# Designing a minibinder against an IS402-like domain protein

The starting design was an 83-residue, three-helix minibinder modelled against the insertion element IS402-like domain-containing protein from Candidatus Roizmanbacteria. All structures here were computed rather than measured, so every effect on binding is a prediction.

Target: MYDITKLVSKKVFEKLIKLLPTPKQQRRGRKRIGKKALLNGILQVLVNGVVWRKVTYCGCGYASCWRYFQELQRRGKLKLI

Starting design: SKKEEILEVIKEAMDNFKKQAEKILKKKKSGGKASEEEIRLVTRAKKFLELIFMIALANMEDDEEIVELYREVRRLFNKVLNQ

This is the structural model for those sequences.
């Protein structure tokens, strides 16, 4: 879907996945959503210009990706600059 | 350390962004104009880098070195978009 190798090496991309903050979990016994799936969904929006509702094929629903991105924005505080 | 790993990620992504931005700025100095594709690609690189900064600052809240690197990226991107 997107070509991350034009942005960073695979080694650095894997480091980025490890650096992702732990997402807030659903408490209803649902399996944890993998950080790689969340990142892939977010990158569809940011890099490929996909709208949130059209994010697919990342291993989780678009709403999970959208909520996680909003959490990153809140914690990173970059949107206020 | 965690900060060293974060800086490694930032600097590699910045390197990619800077190469694209500098190519555009050199064209402008010669009287040329960036193509739509060049603008799309540099914007893609900048958006990816912004995500990296969000992740970095979520880990290293208000780290001055990381914030200054972000401001450097923002200044360079503004130059790319301006005449």
């Amino acid at each position: 879907m997107y070509d991350i190798t034009k942005l960073v090496s695979k080694k650095v991309f894997e480091k980025l996945i490890k650096l992702l903050p732990t997402p807030k979990q659903q408490r209803r016994g649902r399996k944890r959503i993998g950080k790689k799936a969340l990142l892939n969904g977010i990158l569809q929006v940011l890099v490929n210009g996909v709208v949130w509702r059209k994010v697919t094929y990342c291993g989780c629903g678009y709403a999970s990706c959208w909520r996680y991105f909003q959490e990153l924005q809140r914690r990173g505080k970059l949107k206020l600059i | 350390s965690k900060k060293e790993e974060i800086l490694e990620v930032i600097k590699e992504a910045m390197d990619n962004f800077k190469k694209q931005a500098e190519k555009i700025l050199k064209k402008k100095k010669s009287g040329g104009k960036a193509s739509e594709e060049e603008i799309r690609l540099v914007t893609r690189a900048k958006k990816f880098l912004e995500l990296i900064f969000m992740i970095a600052l979520a880990n290293m809240e208000d780290d001055e070195e990381i914030v200054e690197l972000y401001r450097e990226v923002r200044r360079l991107f503004n130059k790319v978009l301006n005449q």

Binder helix 2 laid F48, L51, I52, M54 and I55 on a largely hydrophobic target surface that included L16, L43, L46 and L72. Helix 1 ran along target residues V8 to L19, and helix 3 reached target L78 and I81. In a binder loop, E61 and D62 formed salt bridges with target K77.

Each trial altered the current lead, initially this design. Substitutions always refer to the binder.

## 1. N16→D

N16, in helix 1, only grazed target K6 and L7. Next to the current lead, the N16→D variant was predicted to bind about equally well, and it was not kept. The aspartate found no lasting contact, but there had probably been little to lose.

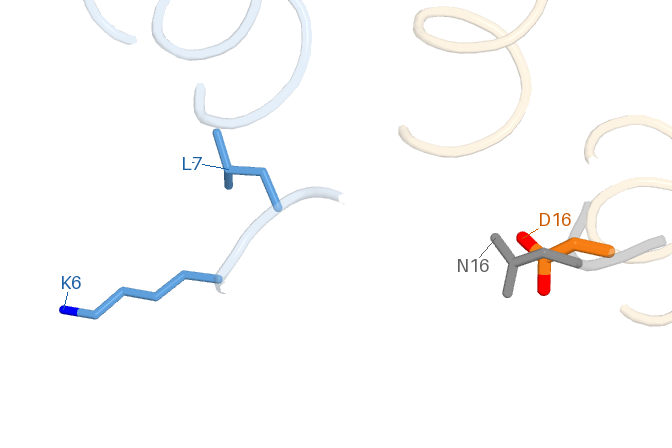
N16→D beside target K6 and L7, with the old side chain in gray, the new one in orange and target residues in blue. The close-ups each come from a single predicted structure, whose polar contacts are dashed; the text counts only contacts that most of the models share.

## 2. Y70→F

Y70, in helix 3, rested against target L78 and I81. The predicted outcome for target engagement was essentially no change, so the lead stood. Phenylalanine touched the same residues, suggesting that the hydroxyl added little.

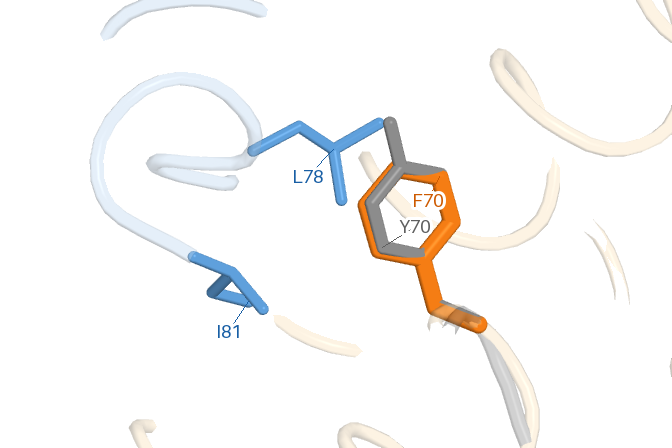
Y70→F with target L78 and I81.

## 3. I6→R + V9→A + A58→Y

In helix 1, I6 touched target L19, and V9 touched target V12 and L16. A58, in helix 2, lay against target R75 and hydrogen-bonded to it through the backbone. Carrying these substitutions, the modelled complex appeared far less stable than the current lead's.

R6 still reached target L19, A9 shifted to target K15, and Y58 met target P21 and R75 without the hydrogen bond. Binder E8 also lost its salt bridge to target K15. Weaker hydrophobic packing along helix 1 or the bulky tyrosine could have been responsible.

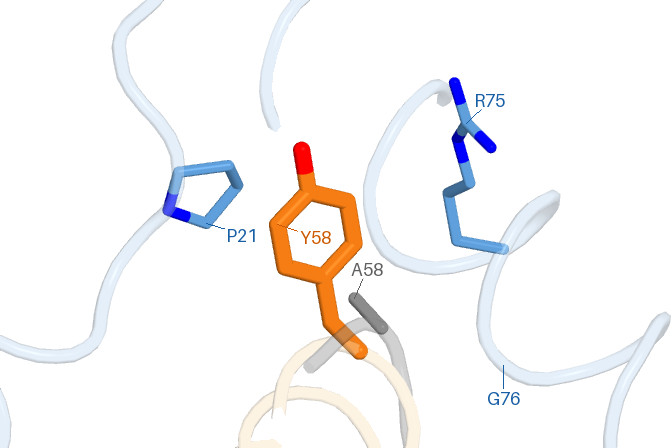
A58→Y with target P21, R75 and G76.

## 4. D62→L

The loop residue D62 formed a salt bridge with target K77. In simulations, the D62→L variant was predicted to bind far less favorably than the current lead. No reliable pose emerged, leaving its contacts unknown. Leucine cannot pair with lysine's charge, and it may also have disturbed a loop that suited a polar residue.

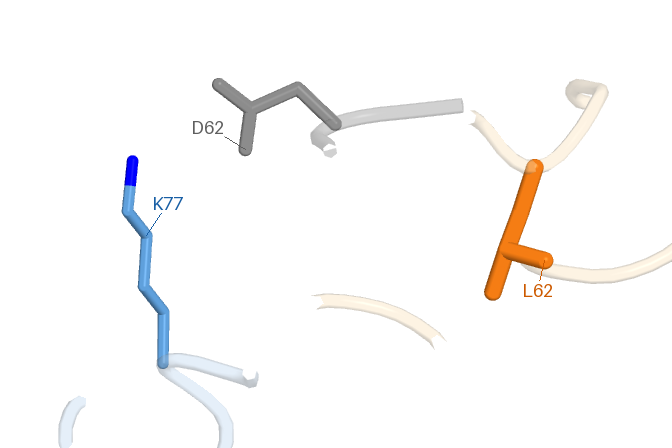
D62→L near target K77, with the variant laid onto the earlier design's pose.

## 5. E5→D + E12→F + E50→A

In helix 1, E5 brushed target L19, while E12 touched target V8, S9 and V12 and hydrogen-bonded to the side chain and backbone of that serine. E50, in helix 2, skimmed target L78. Next to the current lead, this variant was predicted to bind worse.

D5 gained a salt bridge to target K15, and A50 barely reached target L80. F12 stayed against the two valines but could not keep the hydrogen bonds, a plausible though unisolated cause.

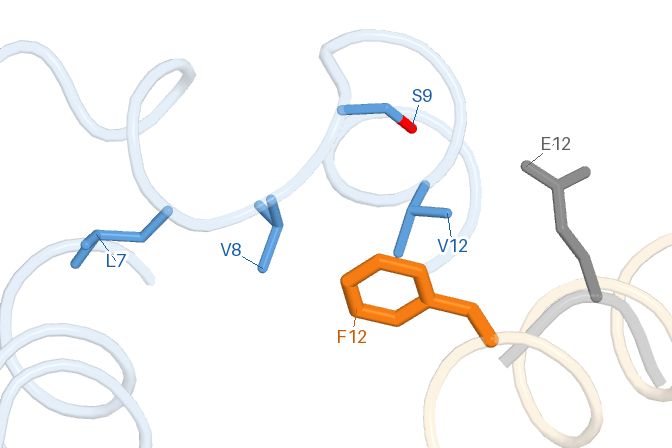
E12→F with target L7, V8, S9 and V12.

## 6. F53→R

F53, in helix 2, leaned on target L78. The computed outcome for engagement was no real change, and the lead stayed. Arginine hardly touched that leucine, so the aromatic contact seemed dispensable.

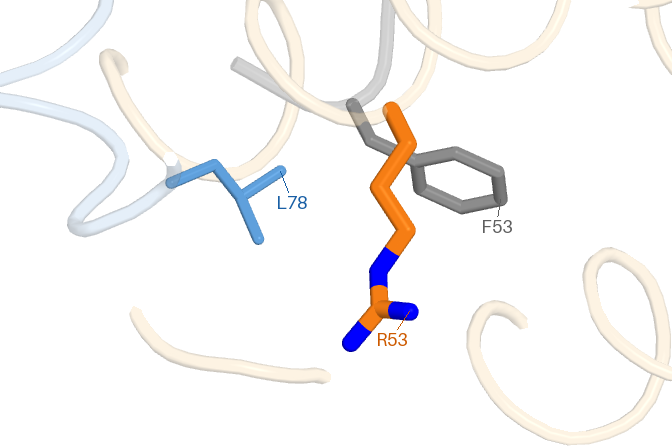
F53→R with target L78.

## 7. V67→L

V67, in helix 3, had no persistent contact with the target. Carrying V67→L, the modelled complex appeared more stable, and this variant became the current lead.

Leucine made no steady contact either. Elsewhere, binder E50 and M54 picked up target L80, and binder N16 hydrogen-bonded to the backbone of target L7, while some other contacts lapsed. The contacts did not clearly explain the gain. Leucine favors helices more than valine does and may have steadied the binder's fold.

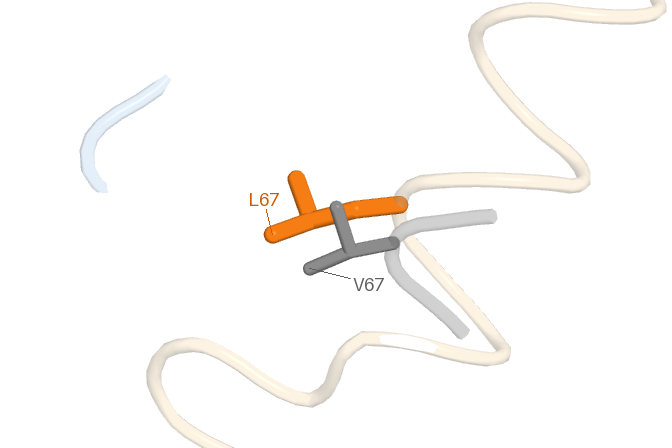
V67→L, with no target residue close enough to be drawn.

## 8. E12→P + E50→V + N59→D

E12 hydrogen-bonded to target S9 and touched target V12. In helix 2, E50 lay against target L80, and N59 hydrogen-bonded to the backbone of target L19. In simulations, the variant was predicted to bind less favorably than the current lead.

P12 had no stable contact, while V50 kept target L80. D59 traded its hydrogen bond for contact with target P21 and a salt bridge to target R75. The lost hydrogen bonds, or a proline distorting helix 1, may have outweighed the new charge pair.

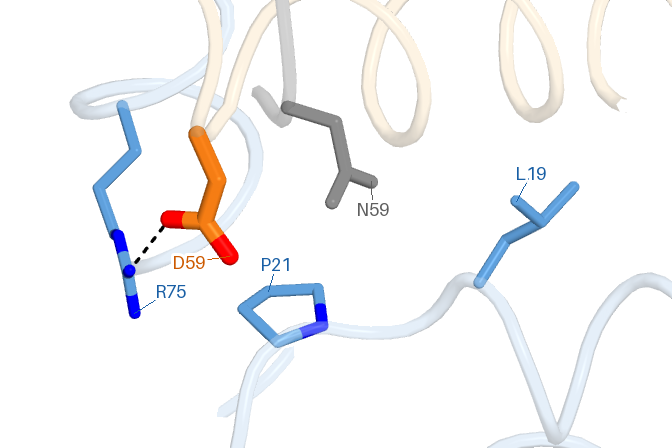
N59→D with target L19, P21 and R75.

## 9. E5→T + M54→L + A58→I

E5 had no steady contact in the current lead. In helix 2, M54 touched target F69, L72, Q73, L78 and L80, and A58 touched target R75. This variant was predicted to bind better and became the current lead, retaining V67→L.

T5 settled against target K15. L54 gave up target F69 but added target G76, and I58 spread across target L72, R75 and G76. The two branched side chains may have covered this helix end more snugly, where glycine leaves room, although no substitution could be credited alone.

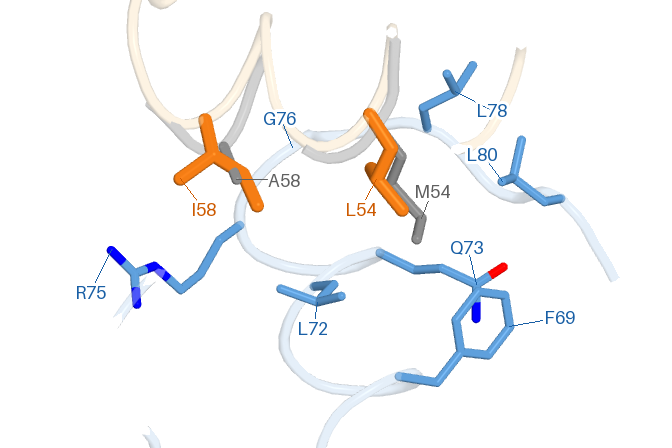
M54→L and A58→I with target F69, L72, Q73, R75, G76, L78 and L80.

## 10. I6→L + R44→D + E50→P

I6 touched target L19, while in helix 2, R44 touched target V47 and E50 touched target L80. The predicted outcome for engagement was a large loss.

L6 kept its partner, D44 met target L7 and V47, and P50 lost its contact. Binder T5 and E8 came away from target K15. Proline was the likeliest culprit, since it removes a backbone hydrogen bond in the middle of the main binding helix, but it was not tested alone.

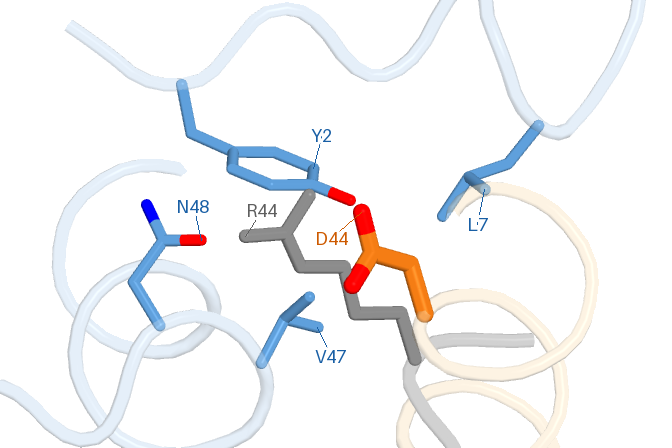
R44→D with target Y2, L7, V47 and N48.

## 11. R44→Q

R44 lay against target V47. Carrying R44→Q, the modelled complex appeared about as stable as the current lead's, and the substitution was not kept. Glutamine preserved the contact and hydrogen-bonded to that valine's backbone, so a positive charge seemed unnecessary here.

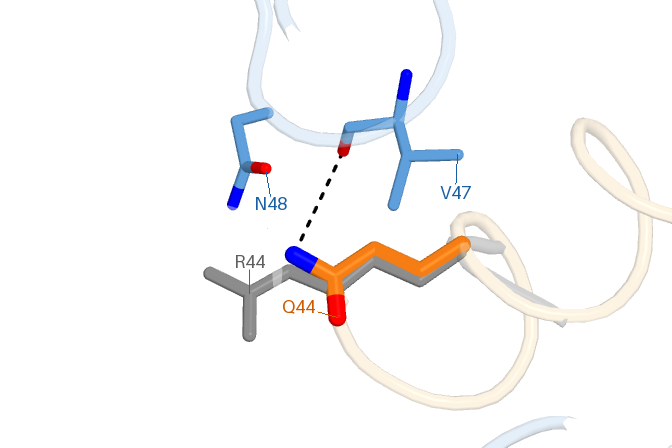
R44→Q with target V47 and N48.

## 12. N59→R

N59 hydrogen-bonded to the backbone of target L19. In simulations, the N59→R variant was predicted to bind about as favorably as the current lead, which stayed in place.

Arginine bonded to the backbones of target L19 and L20, but came near the like charge of target K35. Binder E61 also lost its salt bridge to target K77. These effects may have cancelled.

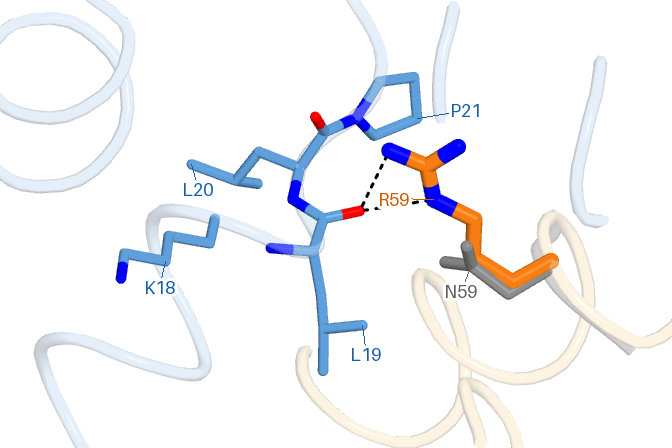
N59→R with target K18, L19, L20 and P21.

## 13. K2→L + F48→L + L51→F

K2, in helix 1, grazed target L19. In helix 2, F48 touched target I4, L7, V8, L16 and L43, and L51 touched target I42, L43 and L46. Next to the current lead, the variant was predicted to bind about equally well and was not adopted.

L2 remained marginal, and L48 reached only target V8 and V47. F51 kept target I42 and L46 and extended to target L16, L39, F69, L72 and L80. The added bulk at 51 may have offset the smaller side chain at 48.

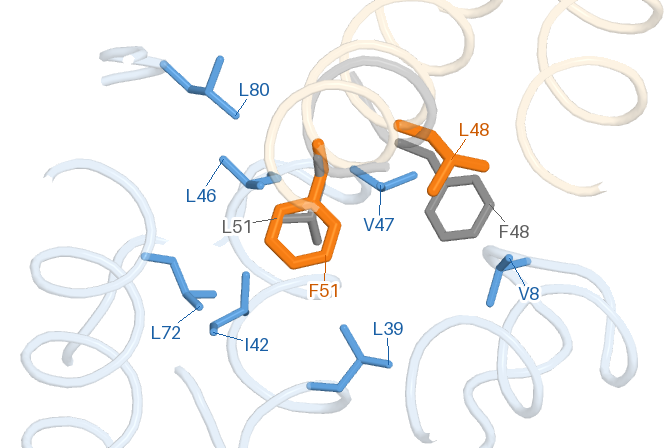
L51→F and F48→L with target V8, L39, I42, L46, V47, L72 and L80.

## 14. A13→L + E50→K + I55→W

A13, in helix 1, brushed target L7 and V8. E50 touched target L80, and I55, in helix 2, nestled against target L16, L19 and L20. The computed outcome for engagement was a large loss.

The model could not place this variant with confidence, so any cause is conjecture. Tryptophan may have been too large for the leucine cluster, though crowding at 13 or the charge reversal at 50 could have contributed.

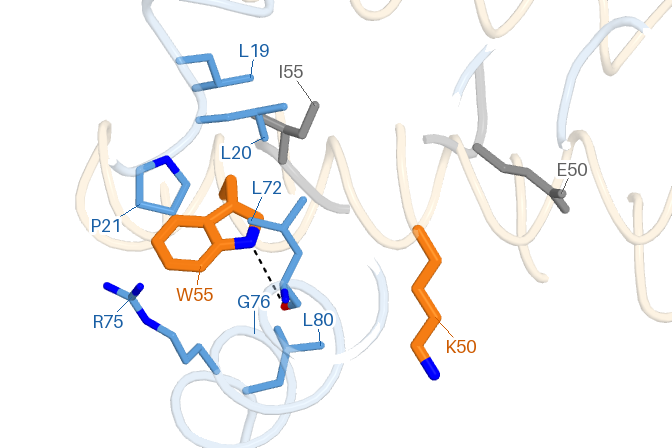
I55→W and E50→K with target L19, L20, P21, L72, R75, G76 and L80.

## 15. Y70→K

In the current lead, Y70 touched target L78. Carrying Y70→K, the modelled complex appeared about as stable, and tyrosine was retained. Lysine reached the same leucine, presumably with its aliphatic stem, so neither the hydroxyl nor the ring seemed essential.

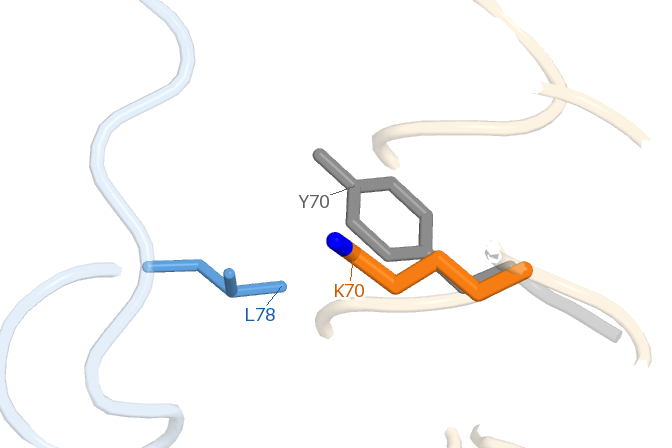
Y70→K with target L78.

## 16. V9→A + K47→E + L51→Y

V9 touched target V12 and L16. In helix 2, K47 lay against target L46, and L51 against target I42, L43 and L46. In simulations, the variant was predicted to bind far less favorably than the current lead.

No trustworthy pose was obtained. Phenylalanine had fitted at 51 alongside F48→L, so tyrosine may have suffered from burying a hydroxyl or from crowding by binder F48. However, V9→A had also featured in trial 3's large loss, and K47→E was never tested alone.

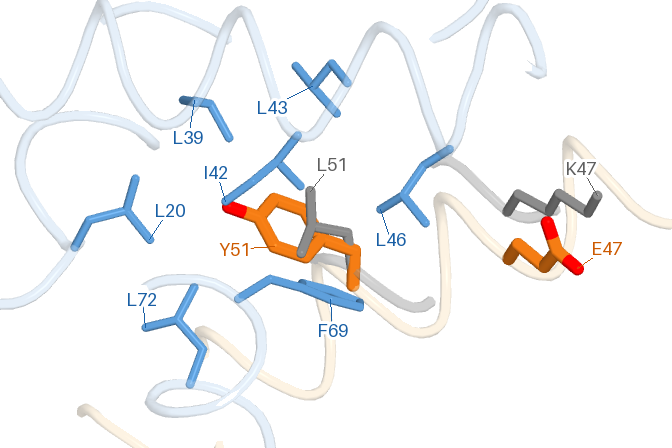
L51→Y and K47→E with target L20, L39, I42, L43, L46, F69 and L72.

## 17. E50→M

E50 rested on target L80. Next to the current lead, E50→M was predicted to bind about equally well, so it was not kept. Methionine made the same contact, suggesting that a long side chain served here with or without the negative charge.

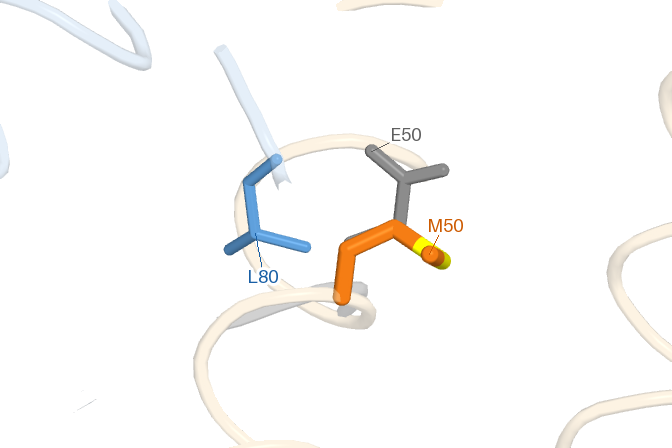
E50→M with target L80.

## 18. N16→S + E50→M + I55→V

N16 now hydrogen-bonded to the backbone of target K6 and touched target L7. E50 touched target L80, and I55 touched target L16, L19 and L20. The predicted outcome for engagement was little or no change, leaving the lead in place.

S16 lost the hydrogen bond but kept its packing, and M50 and V55 retained their predecessors' partners. A slightly smaller branched side chain apparently sufficed for the leucine cluster.

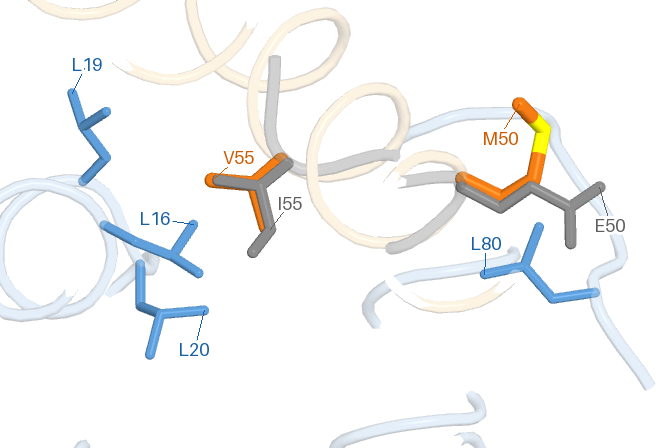
I55→V and E50→M with target L16, L19, L20 and L80.

## 19. N16→S

This trial changed only N16, with its hydrogen bond to target K6 and contact with target L7. Carrying N16→S, the modelled complex appeared about as stable as the current lead's, and the substitution was not adopted. Serine again kept only the leucine contact, implying that the hydrogen bond mattered little.

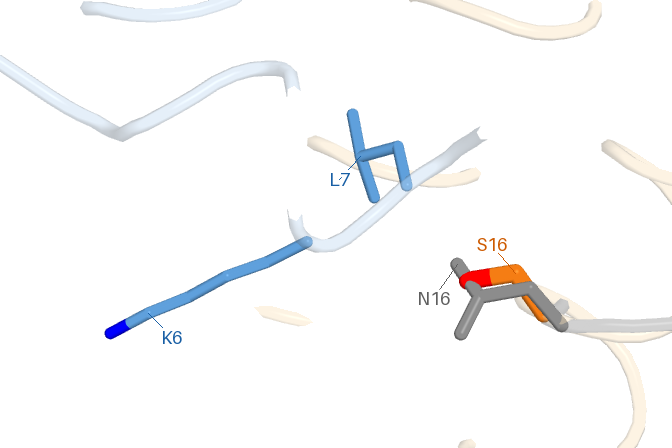
N16→S with target K6 and L7.

## The final design

The best design came from trial 9 and differed from the start by E5→T + M54→L + A58→I + V67→L. It was predicted to bind better than the starting design, with a confidently modelled interface.

Final design: SKKETILEVIKEAMDNFKKQAEKILKKKKSGGKASEEEIRLVTRAKKFLELIFLIALINMEDDEEILELYREVRRLFNKVLNQ

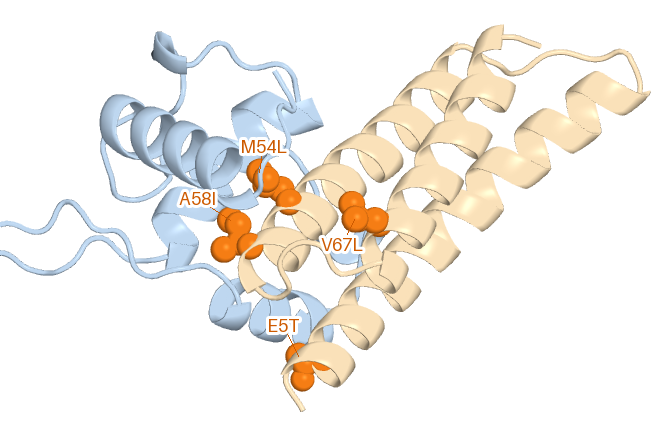
The final complex, with the target in pale blue, the binder in pale orange and side chains that differ from the start as orange spheres.

## What this target wants from a binder

The predictions favored an unbroken helix 2 presenting hydrophobic side chains at binder positions 48, 51, 52, 54, 55 and 58. Phenylalanine at 48 with leucine at 51 suited the surface around target L43 and L46, as did the reverse arrangement. Isoleucine or valine at 55 fitted target L16, L19 and L20. Leucine at 54 and isoleucine at 58, introduced together with threonine at 5, covered the area around target L72 and G76. Away from the interface, leucine was favored over valine at binder position 67.

Around this core, the models supported keeping binder I6 and V9 for hydrophobic packing, E12 for hydrogen bonds to target S9, and a hydrogen-bond donor at 59 for the backbone of target L19. Binder E8 and E61 paired with target K15 and K77, though each salt bridge could lapse without a net predicted cost. Binder positions 16, 53 and 70 were tolerant, 44 accepted glutamine, and 50 accepted methionine.

The clearest change to avoid was D62→L, which caused a large predicted loss on its own, even though D62 was not among the final design's main contacts. The predictions also disfavored combinations containing helix prolines, alanine at 9, phenylalanine at 12, tyrosine at 51 or 58, or tryptophan at 55, although none of these was tested in isolation.